Biochemist: The target is immunity protein 51 from Methylobacteriaceae.
Target sequence: MAAGPSTDRETYAPFILGRSLLLVDPGLTAKAGIFRRRTGWIGNGYDWQSVATTVLTMRHPDMSGRIAFDSSADMFVARGDPADLIILAGAMRTAYHDDGLLTDVLSRAVLD
Starting antibody Fv, VH and VL: VH: DVQLQESGPSLVKPSQTLSLTCSVTGDSVTSDVWSWIRKFPGNRLEYMGYVNNAGKANYNPSLKSRISITRDTSKNQYYLDLNSVTTEDTATYYCANRQFEYWGQGTLVTVSA VL: DIVLTQSPATLSVTPGNSVSLSCRASQSVKDILHWYQQKSHESPRLLIKYATELESGIPSRFRGRGRGTRFRLSINSVETEDFGMYFCQQIYDRPYTFGGGTKLEIK

The predicted pose of the binder on its target:
Amino acid sequence: MAAGPSTDRETYAPFILGRSLLLVDPGLTAKAGIFRRRTGWIGNGYDWQSVATTVLTMRHPDMSGRIAFDSSADMFVARGDPADLIILAGAMRTAYHDDGLLTDVLSRAVLD
Amino acid sequence: DVQLQESGPSLVKPSQTLSLTCSVTGDSVTSDVWSWIRKFPGNRLEYMGYVNNAGKANYNPSLKSRISITRDTSKNQYYLDLNSVTTEDTATYYCANRQFEYWGQGTLVTVSA
Amino acid sequence: DIVLTQSPATLSVTPGNSVSLSCRASQSVKDILHWYQQKSHESPRLLIKYATELESGIPSRFRGRGRGTRFRLSINSVETEDFGMYFCQQIYDRPYTFGGGTKLEIK
Repeated sequence: MAAGPSTDRETYAPFILGRSLLLVDPGLTAKAGIFRRRTGWIGNGYDWQSVATTVLTMRHPDMSGRIAFDSSADMFVARGDPADLIILAGAMRTAYHDDGLLTDVLSRAVLD
Repeated sequence: DVQLQESGPSLVKPSQTLSLTCSVTGDSVTSDVWSWIRKFPGNRLEYMGYVNNAGKANYNPSLKSRISITRDTSKNQYYLDLNSVTTEDTATYYCANRQFEYWGQGTLVTVSA
Repeated sequence: DIVLTQSPATLSVTPGNSVSLSCRASQSVKDILHWYQQKSHESPRLLIKYATELESGIPSRFRGRGRGTRFRLSINSVETEDFGMYFCQQIYDRPYTFGGGTKLEIK
């Protein structure tokens, strides 16, 4: 029976869902190879923010104005209401673990 | 097969705006991120900024109040405008794609009264 | 800004000998460091990307290594066409920066 904070961490791995949605190393750079197939992408925190922006535009346009970002080269950070972050965390985890989907999202993304 | 070519004046007076064009052939200006770089006398290189695949720019903070990078998709060109130049802006100016595999030949711009 | 410090400023070498050029970053840039060659009156030429990946068309006598803050470019058996300026560059974090360069010249 699933319960408690550790279930939430495992559910969205490698993203960490708390008051914010986070991606840090080693999960952050583990997908760098997919990013680097495209000109200008290196797979840093800013690039994962571009993935998040694209996912919101594609799948959750109503949410896009409610999500704020505070990413750096070393970290992806999204802030928003808990319910919105749960939806975003699920979408980001799905893109993370599906190389074809991540590639498609990047083909539509704007480099920040 | 991608080629970049800088064009613009070779001499600009202090306080004026330095304006350069980069013409891109063999690729669309909308399919990459396009940069401006300059090389000062003494071989120091400075990354000035870029315009991304959506037409939004990012600038070196040291230039932020003076620099503009824009593009024209119908002409397949992108541009550098550097306002309020001084003699310290004398440099060879290069355009390049984001991965720096393609560079223009460079154009020397001298800022002199 | 991430400062890249290249050393030595000038390196004199007899063709046929091997050399190694240093680039040190003021903070970690992971492997996001590139190397360029620039000869007089030419544009920079990309040699090595991501610290170790040889660019297509670059001779195998060029080799990059390093990660984090310390990087080296090696040229095994220098040829006469190798003389010129060498720059390192990071694109890990904004603003992107270059090293001050190393001049490779004939001894």
Every structure and every binding outcome we discuss is computed from modelled interfaces, not measured.

Biochemist: Numbering each chain sequentially, take VL R94W first. Arg94 is in CDR-L3, where it packs against the target's Tyr46 and hydrogen-bonds to the backbone of the target's Asp112. Is the R94W mutant predicted to be a stronger binder?

Structural biologist: No, a much weaker one, so the working design stays as it was. The model can't place Trp94 with confidence, so I can't list its new contacts. A likely reason is charge: tryptophan is large and aromatic, but it lacks arginine's positive charge beside Asp112.

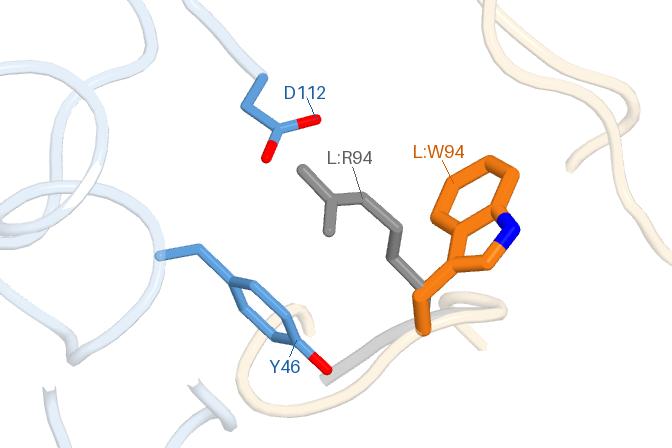
VL R94W with the old side chain in gray, the new one in orange and the target's Tyr46 and Asp112 in blue. In every panel, a dashed line is a polar contact in that particular model; a bond that most other predictions lack is treated as absent in the text.

Biochemist: Next, four VL replacements together: I32L in CDR-L1, and Y92F, D93N and R94H in CDR-L3. Ile32 packs on the target's Ile42, and Asp93 on Ala73. Tyr92 packs on Ala73 and Asp74, hydrogen-bonds to Asp74, and uses its own backbone to hydrogen-bond to Asn44. Arg94 has the contacts you just heard. Does this mutant still hold onto the target as well as before, by prediction?

Structural biologist: No, it is predicted to hold on far less well, and the working design is unchanged. None of the four new side chains gets a reliable position. Phe92 lacks the hydroxyl of tyrosine, and Asn93 lacks the charge of aspartate, but the four changes came together, so the loss can't be pinned on any one.

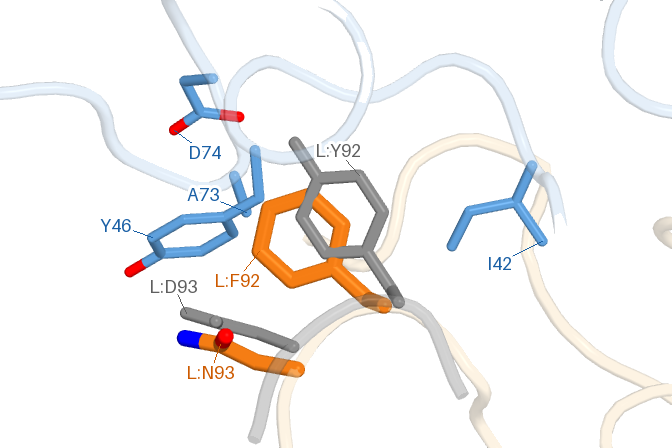
VL Y92F and D93N beside the target's Ile42, Tyr46, Ala73 and Asp74.

Biochemist: Before I put VL I32E on the order sheet, tell me: is it predicted to hurt binding? Ile32 still packs on the target's Ile42 in the working design.

Structural biologist: Yes, predicted binding suffers, plainly though not drastically, and I32E is dropped. The model is unsure where Glu32 goes. The probable problem is a charged side chain taking over from a greasy one that faced the apolar Ile42.

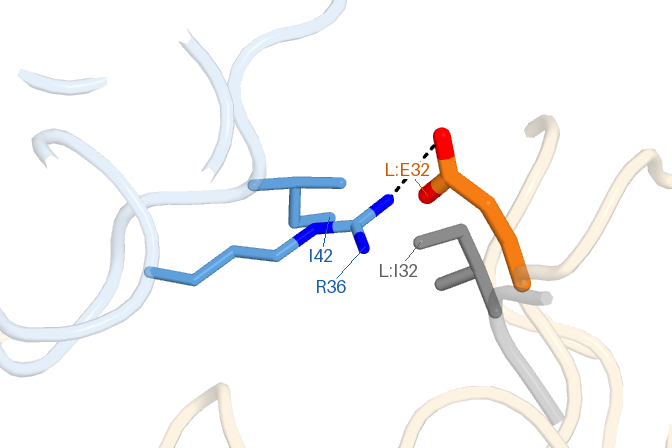
VL I32E near the target's Arg36 and Ile42.

Biochemist: Now VH Q99R, in CDR-H3. Gln99 packs on the target's Thr39. Is this mutant a stronger binder in the predictions?

Structural biologist: No, it is predicted to bind about as well, so Gln99 stays in the working design. Arg99 keeps the packing on Thr39, extends it to Gly40, and hydrogen-bonds to the backbone of Arg36 and Arg38. Those extra contacts bring no predicted gain. One possible offset is that the new positive charge sits in an arginine-rich stretch of the target.

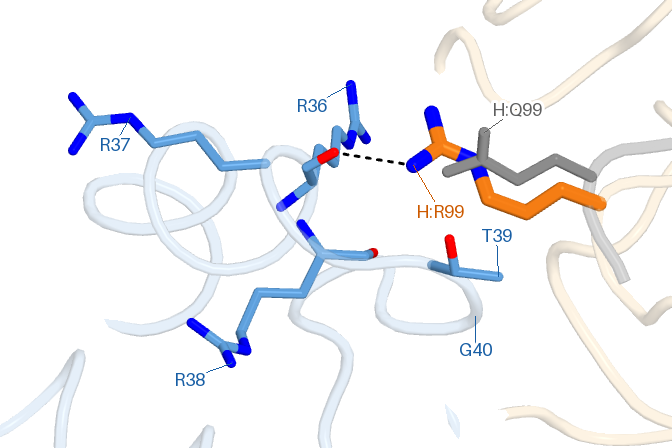
VH Q99R beside the target's Arg36, Arg37, Arg38, Thr39 and Gly40.

Biochemist: Then a pair: VH Y50R in CDR-H2 and VL D93F in CDR-L3. Tyr50 hydrogen-bonds to the backbone of the target's Asp112, and Asp93 packs on Ala73. Is the double mutant predicted to hold on as well as before?

Structural biologist: Yes, and far better, so both replacements enter the working design. Arg50 keeps the hydrogen bond to the Asp112 backbone, while Phe93 packs on Ala73 and Asp74. VL Tyr92 gains a hydrogen bond to the Ala73 backbone, and VH Asn53 loses one to the Leu111 backbone. Phe93's broader packing may contribute, but the pair was never split, so neither replacement earns the credit alone.

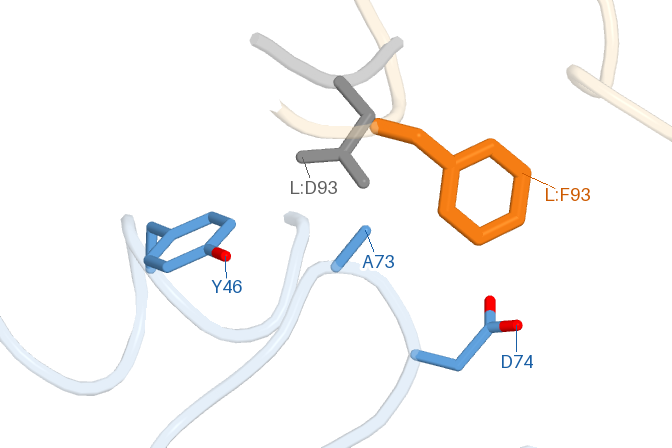
VL D93F beside the target's Tyr46, Ala73 and Asp74.

Biochemist: Before I put the next four on the order sheet, tell me: are they predicted to hurt binding? They are VH V33I in CDR-H1, VH R50Y and N53S in CDR-H2, and VL F93D, so positions 50 and 93 return to their original residues. Val33 packs on the target's Leu111, Arg50 and Phe93 have the contacts you just described, and Asn53 only grazes Val110 and Leu111.

Structural biologist: No, together they are predicted to help, and all four are carried forward. Ile33 still packs on Leu111, and Ser53 just skims Val110. Tyr50 now hydrogen-bonds to Asp112 itself, as does VH Asn52, which gives up its bond to the Leu111 backbone. Asp93 packs on Ala73 and hydrogen-bonds to its backbone and to Tyr46. Some packing goes too: VH Arg98 on Gly40 and VL Tyr50 on Arg36. The new polar contacts may outweigh that, but the gain belongs to the set.

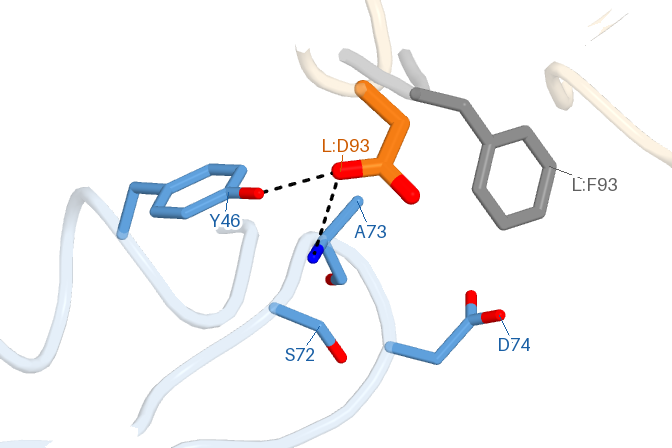
VL F93D beside the target's Tyr46, Ser72, Ala73 and Asp74.

Biochemist: On to VL D31Y, in CDR-L1. Asp31 forms a salt bridge with the target's Arg36. Is this mutant predicted to be a stronger binder?

Structural biologist: No, a far weaker one, so Asp31 stays. Tyr31 hydrogen-bonds to Arg36 and packs on it, but the salt bridge is gone, and so is the hydrogen bond from Tyr92's backbone to Asn44. It seems that touching Arg36 doesn't make up for losing the negative charge.

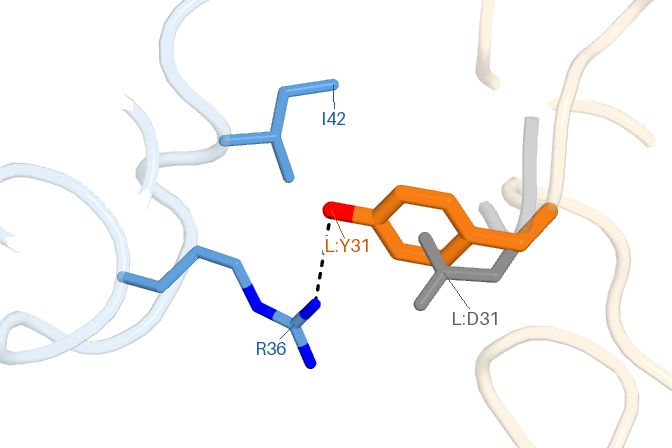
VL D31Y beside the target's Arg36 and Ile42.

Biochemist: What about VH N52Q, in CDR-H2? Asn52 hydrogen-bonds to the target's Asp112. Does the mutant still hold on as well, by prediction?

Structural biologist: No, it is predicted to hold on far less well, and Asn52 is kept. Gln52 has no dependable position in the model. It carries the same amide on a longer side chain, so length is the likely culprit.

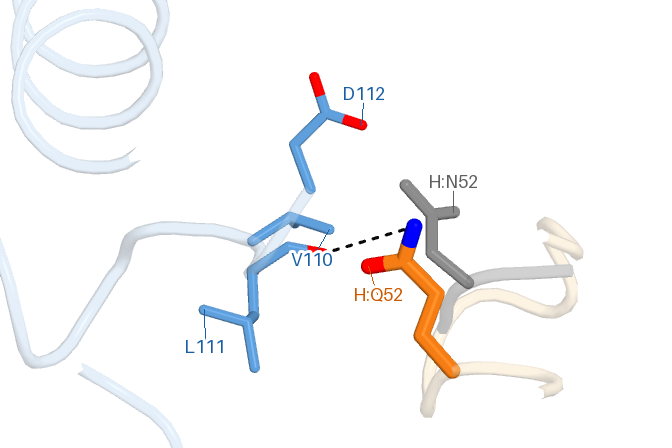
VH N52Q beside the target's Val110, Leu111 and Asp112.

Biochemist: Before I put VL D31L with VL Y50R on the order sheet, tell me: is the pair predicted to hurt binding? Asp31 holds its salt bridge with Arg36, and Tyr50, in CDR-L2, lightly brushes Arg36, Gly40 and Ile42.

Structural biologist: Yes, predicted binding suffers badly, and the working design stands. Neither new side chain is placed with confidence. The pair removes a negative charge facing Arg36 and adds a positive one nearby, which could well repel it. This result alone doesn't separate the two.

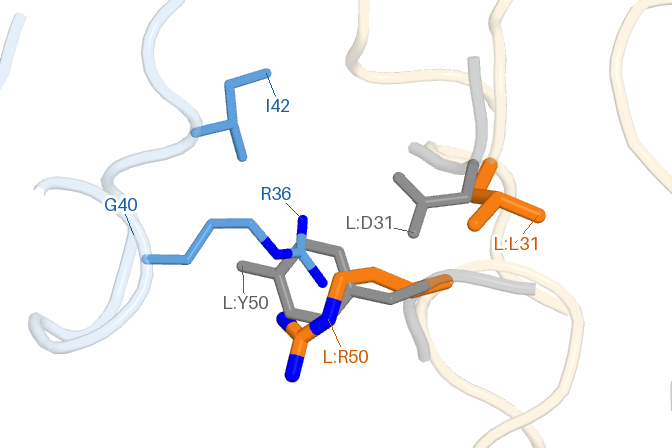
VL D31L and Y50R beside the target's Arg36, Gly40 and Ile42.

Biochemist: Then take VL D31L by itself, with the same salt bridge to Arg36 at stake. Is that mutant a stronger binder in the predictions?

Structural biologist: No, it is predicted to be weaker, though the drop is smaller than for the pair. Asp31 remains. Leu31 makes no lasting contact with the target. Like tyrosine, leucine can't supply the negative charge, which probably explains the loss. Why tyrosine fares worse than leucine isn't clear from the contacts.

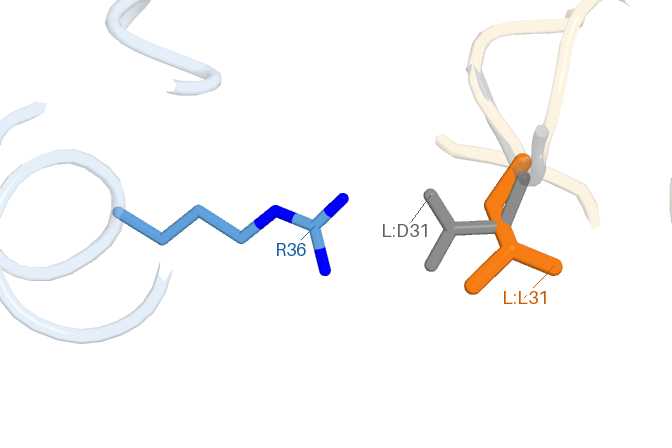
VL D31L beside the target's Arg36.

Biochemist: Next, VH S53L with VL D93S. Ser53 only skims the target's Val110. Asp93 hydrogen-bonds to Tyr46 and to the Ala73 backbone, and packs on Ala73. Does this mutant hold on as well as before, by prediction?

Structural biologist: No, far less well, so neither replacement is kept. Leu53 makes only slight contact with Val110 and Leu111, and Ser93 does little more with Tyr46 and Ala73. VH Tyr50 and Asn52 both lose their hydrogen bonds to Asp112. The loss of polar contacts fits the drop, but the two replacements can't be told apart.

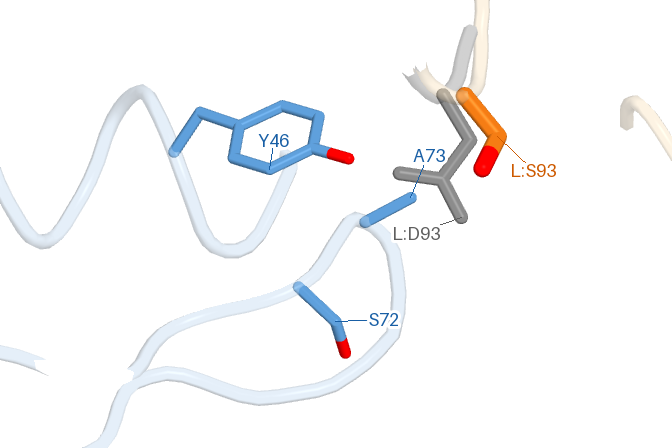
VL D93S beside the target's Tyr46, Ser72 and Ala73.

Biochemist: Before I put another set of four on the order sheet, tell me: is it predicted to hurt binding? It has VH Y50N, S53G and A54V, all in CDR-H2, plus VL Y92R. Tyr50 hydrogen-bonds to Asp112, Ser53 skims Val110, Ala54 packs on Val110, and Tyr92 keeps its contacts with Asn44, Ala73 and Asp74.

Structural biologist: Yes, it is predicted to hurt a great deal, and the working design is unchanged. The model settles on no clear position for any of the four. Arg92 gives up an aromatic ring, but nothing here isolates its share of the loss.

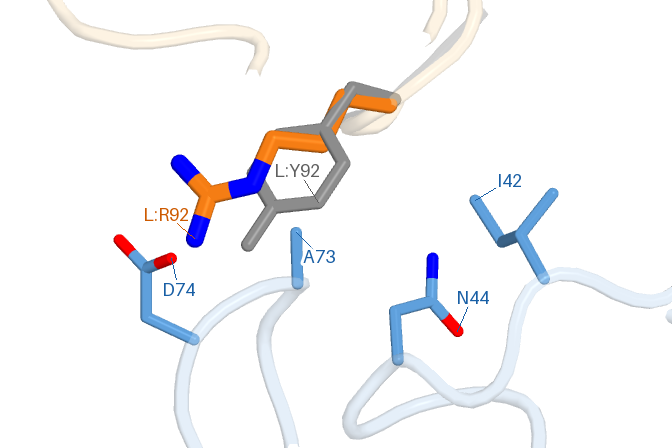
VL Y92R beside the target's Ile42, Asn44, Ala73 and Asp74.

Biochemist: Now VH I33V with VL R94M. Ile33 packs on Leu111. Arg94 packs on Tyr46, hydrogen-bonds to the Asp112 backbone and, in the current model, also forms a salt bridge with Asp112. Is this mutant predicted to be a stronger binder?

Structural biologist: No, a much weaker one, so Ile33 and Arg94 stay. Both new side chains are poorly resolved. Methionine can't form arginine's salt bridge, which may matter, though I33V could also contribute.

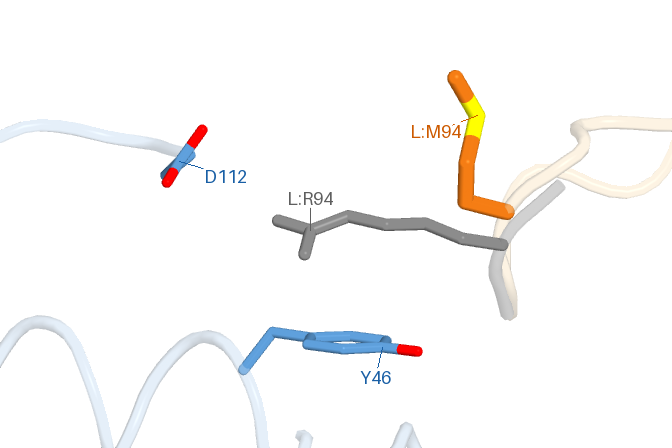
VL R94M beside the target's Tyr46 and Asp112.

Biochemist: And VH N52Y with VL Y50S? Asn52 hydrogen-bonds to Asp112, and VL Tyr50 brushes Arg36, Gly40 and Ile42. Does the mutant still hold on as well, by prediction?

Structural biologist: No, it is predicted to hold on far less well, and both replacements are dropped. The whole antibody is modelled in a different pose, with Tyr52 packing on the target's Val24 and Ser50 finding no stable contact. Tyrosine's bulk may not fit where asparagine sat, but the pair leaves that open.

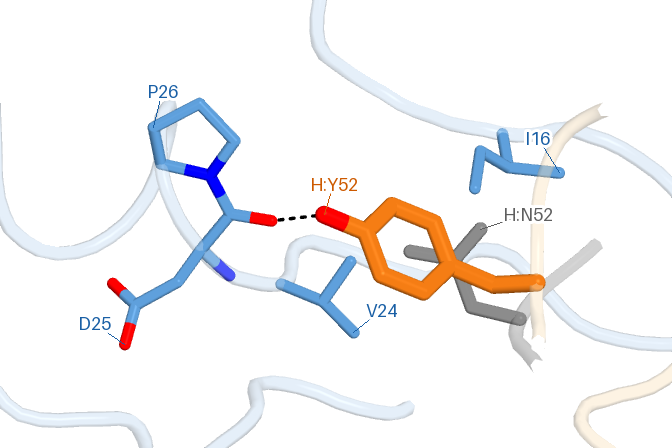
VH N52Y in the mutant's pose, with the old binder overlaid, near the target's Ile16, Val24, Asp25 and Pro26.

Biochemist: Before I put VL Y92W on the order sheet, tell me: is it predicted to hurt binding? Tyr92 packs on Ala73 and Asp74, hydrogen-bonds to Asp74, and bonds to Asn44 through its backbone.

Structural biologist: No, it is predicted to help, so Trp92 joins the working design. It keeps both hydrogen bonds and packs on Ile42 and Asn44 as well as Ala73 and Asp74. The larger aromatic surface is the likely reason.

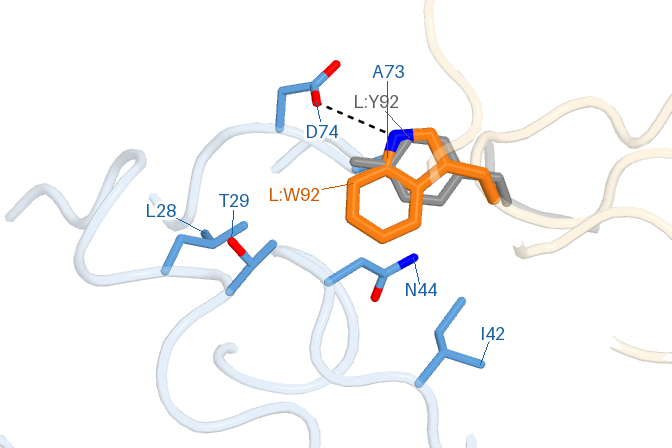
VL Y92W beside the target's Leu28, Thr29, Ile42, Asn44, Ala73 and Asp74.

Biochemist: So where does the working design end up?

Structural biologist: This last version is the best overall, and it is predicted to bind far better than the start. It differs by VH V33I, VH N53S and VL Y92W.
Final Fv, VH and VL: VH: DVQLQESGPSLVKPSQTLSLTCSVTGDSVTSDIWSWIRKFPGNRLEYMGYVNSAGKANYNPSLKSRISITRDTSKNQYYLDLNSVTTEDTATYYCANRQFEYWGQGTLVTVSA VL: DIVLTQSPATLSVTPGNSVSLSCRASQSVKDILHWYQQKSHESPRLLIKYATELESGIPSRFRGRGRGTRFRLSINSVETEDFGMYFCQQIWDRPYTFGGGTKLEIK

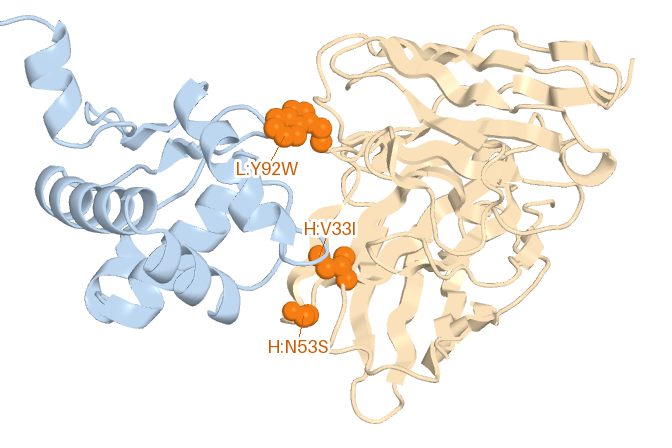
The whole final complex, with the target in pale blue, the binder in pale orange and the side chains that differ from the start as orange spheres.

Biochemist: What does this target want from a binder?

Structural biologist: The predictions favor a VH that grips the target's last residues, Val110 to Asp112. Asn52 suits that site, and the longer glutamine is predicted to fail there. Tyr50 and Lys56 also engage Asp112, and Ile33 packs on Leu111, though Ile33's own contribution was never isolated. Gln99 looks tolerant, since arginine does about as well.

On the VL side, they favor a negative charge at position 31 facing Arg36, because both leucine and tyrosine lose out. They favor an apolar residue at 32 against Ile42, with glutamate to be avoided, and a broad aromatic at 92, where tryptophan beats tyrosine. Arginine looks best at 94, near Tyr46 and Asp112: tryptophan fails alone, and histidine and methionine appear only in failing combinations.

Position 93 is less settled. Aspartate makes useful polar contacts but sits close to the like-charged Asp74, and phenylalanine was part of one improvement. Asparagine and serine there appear only in mutants that lose, always alongside other changes.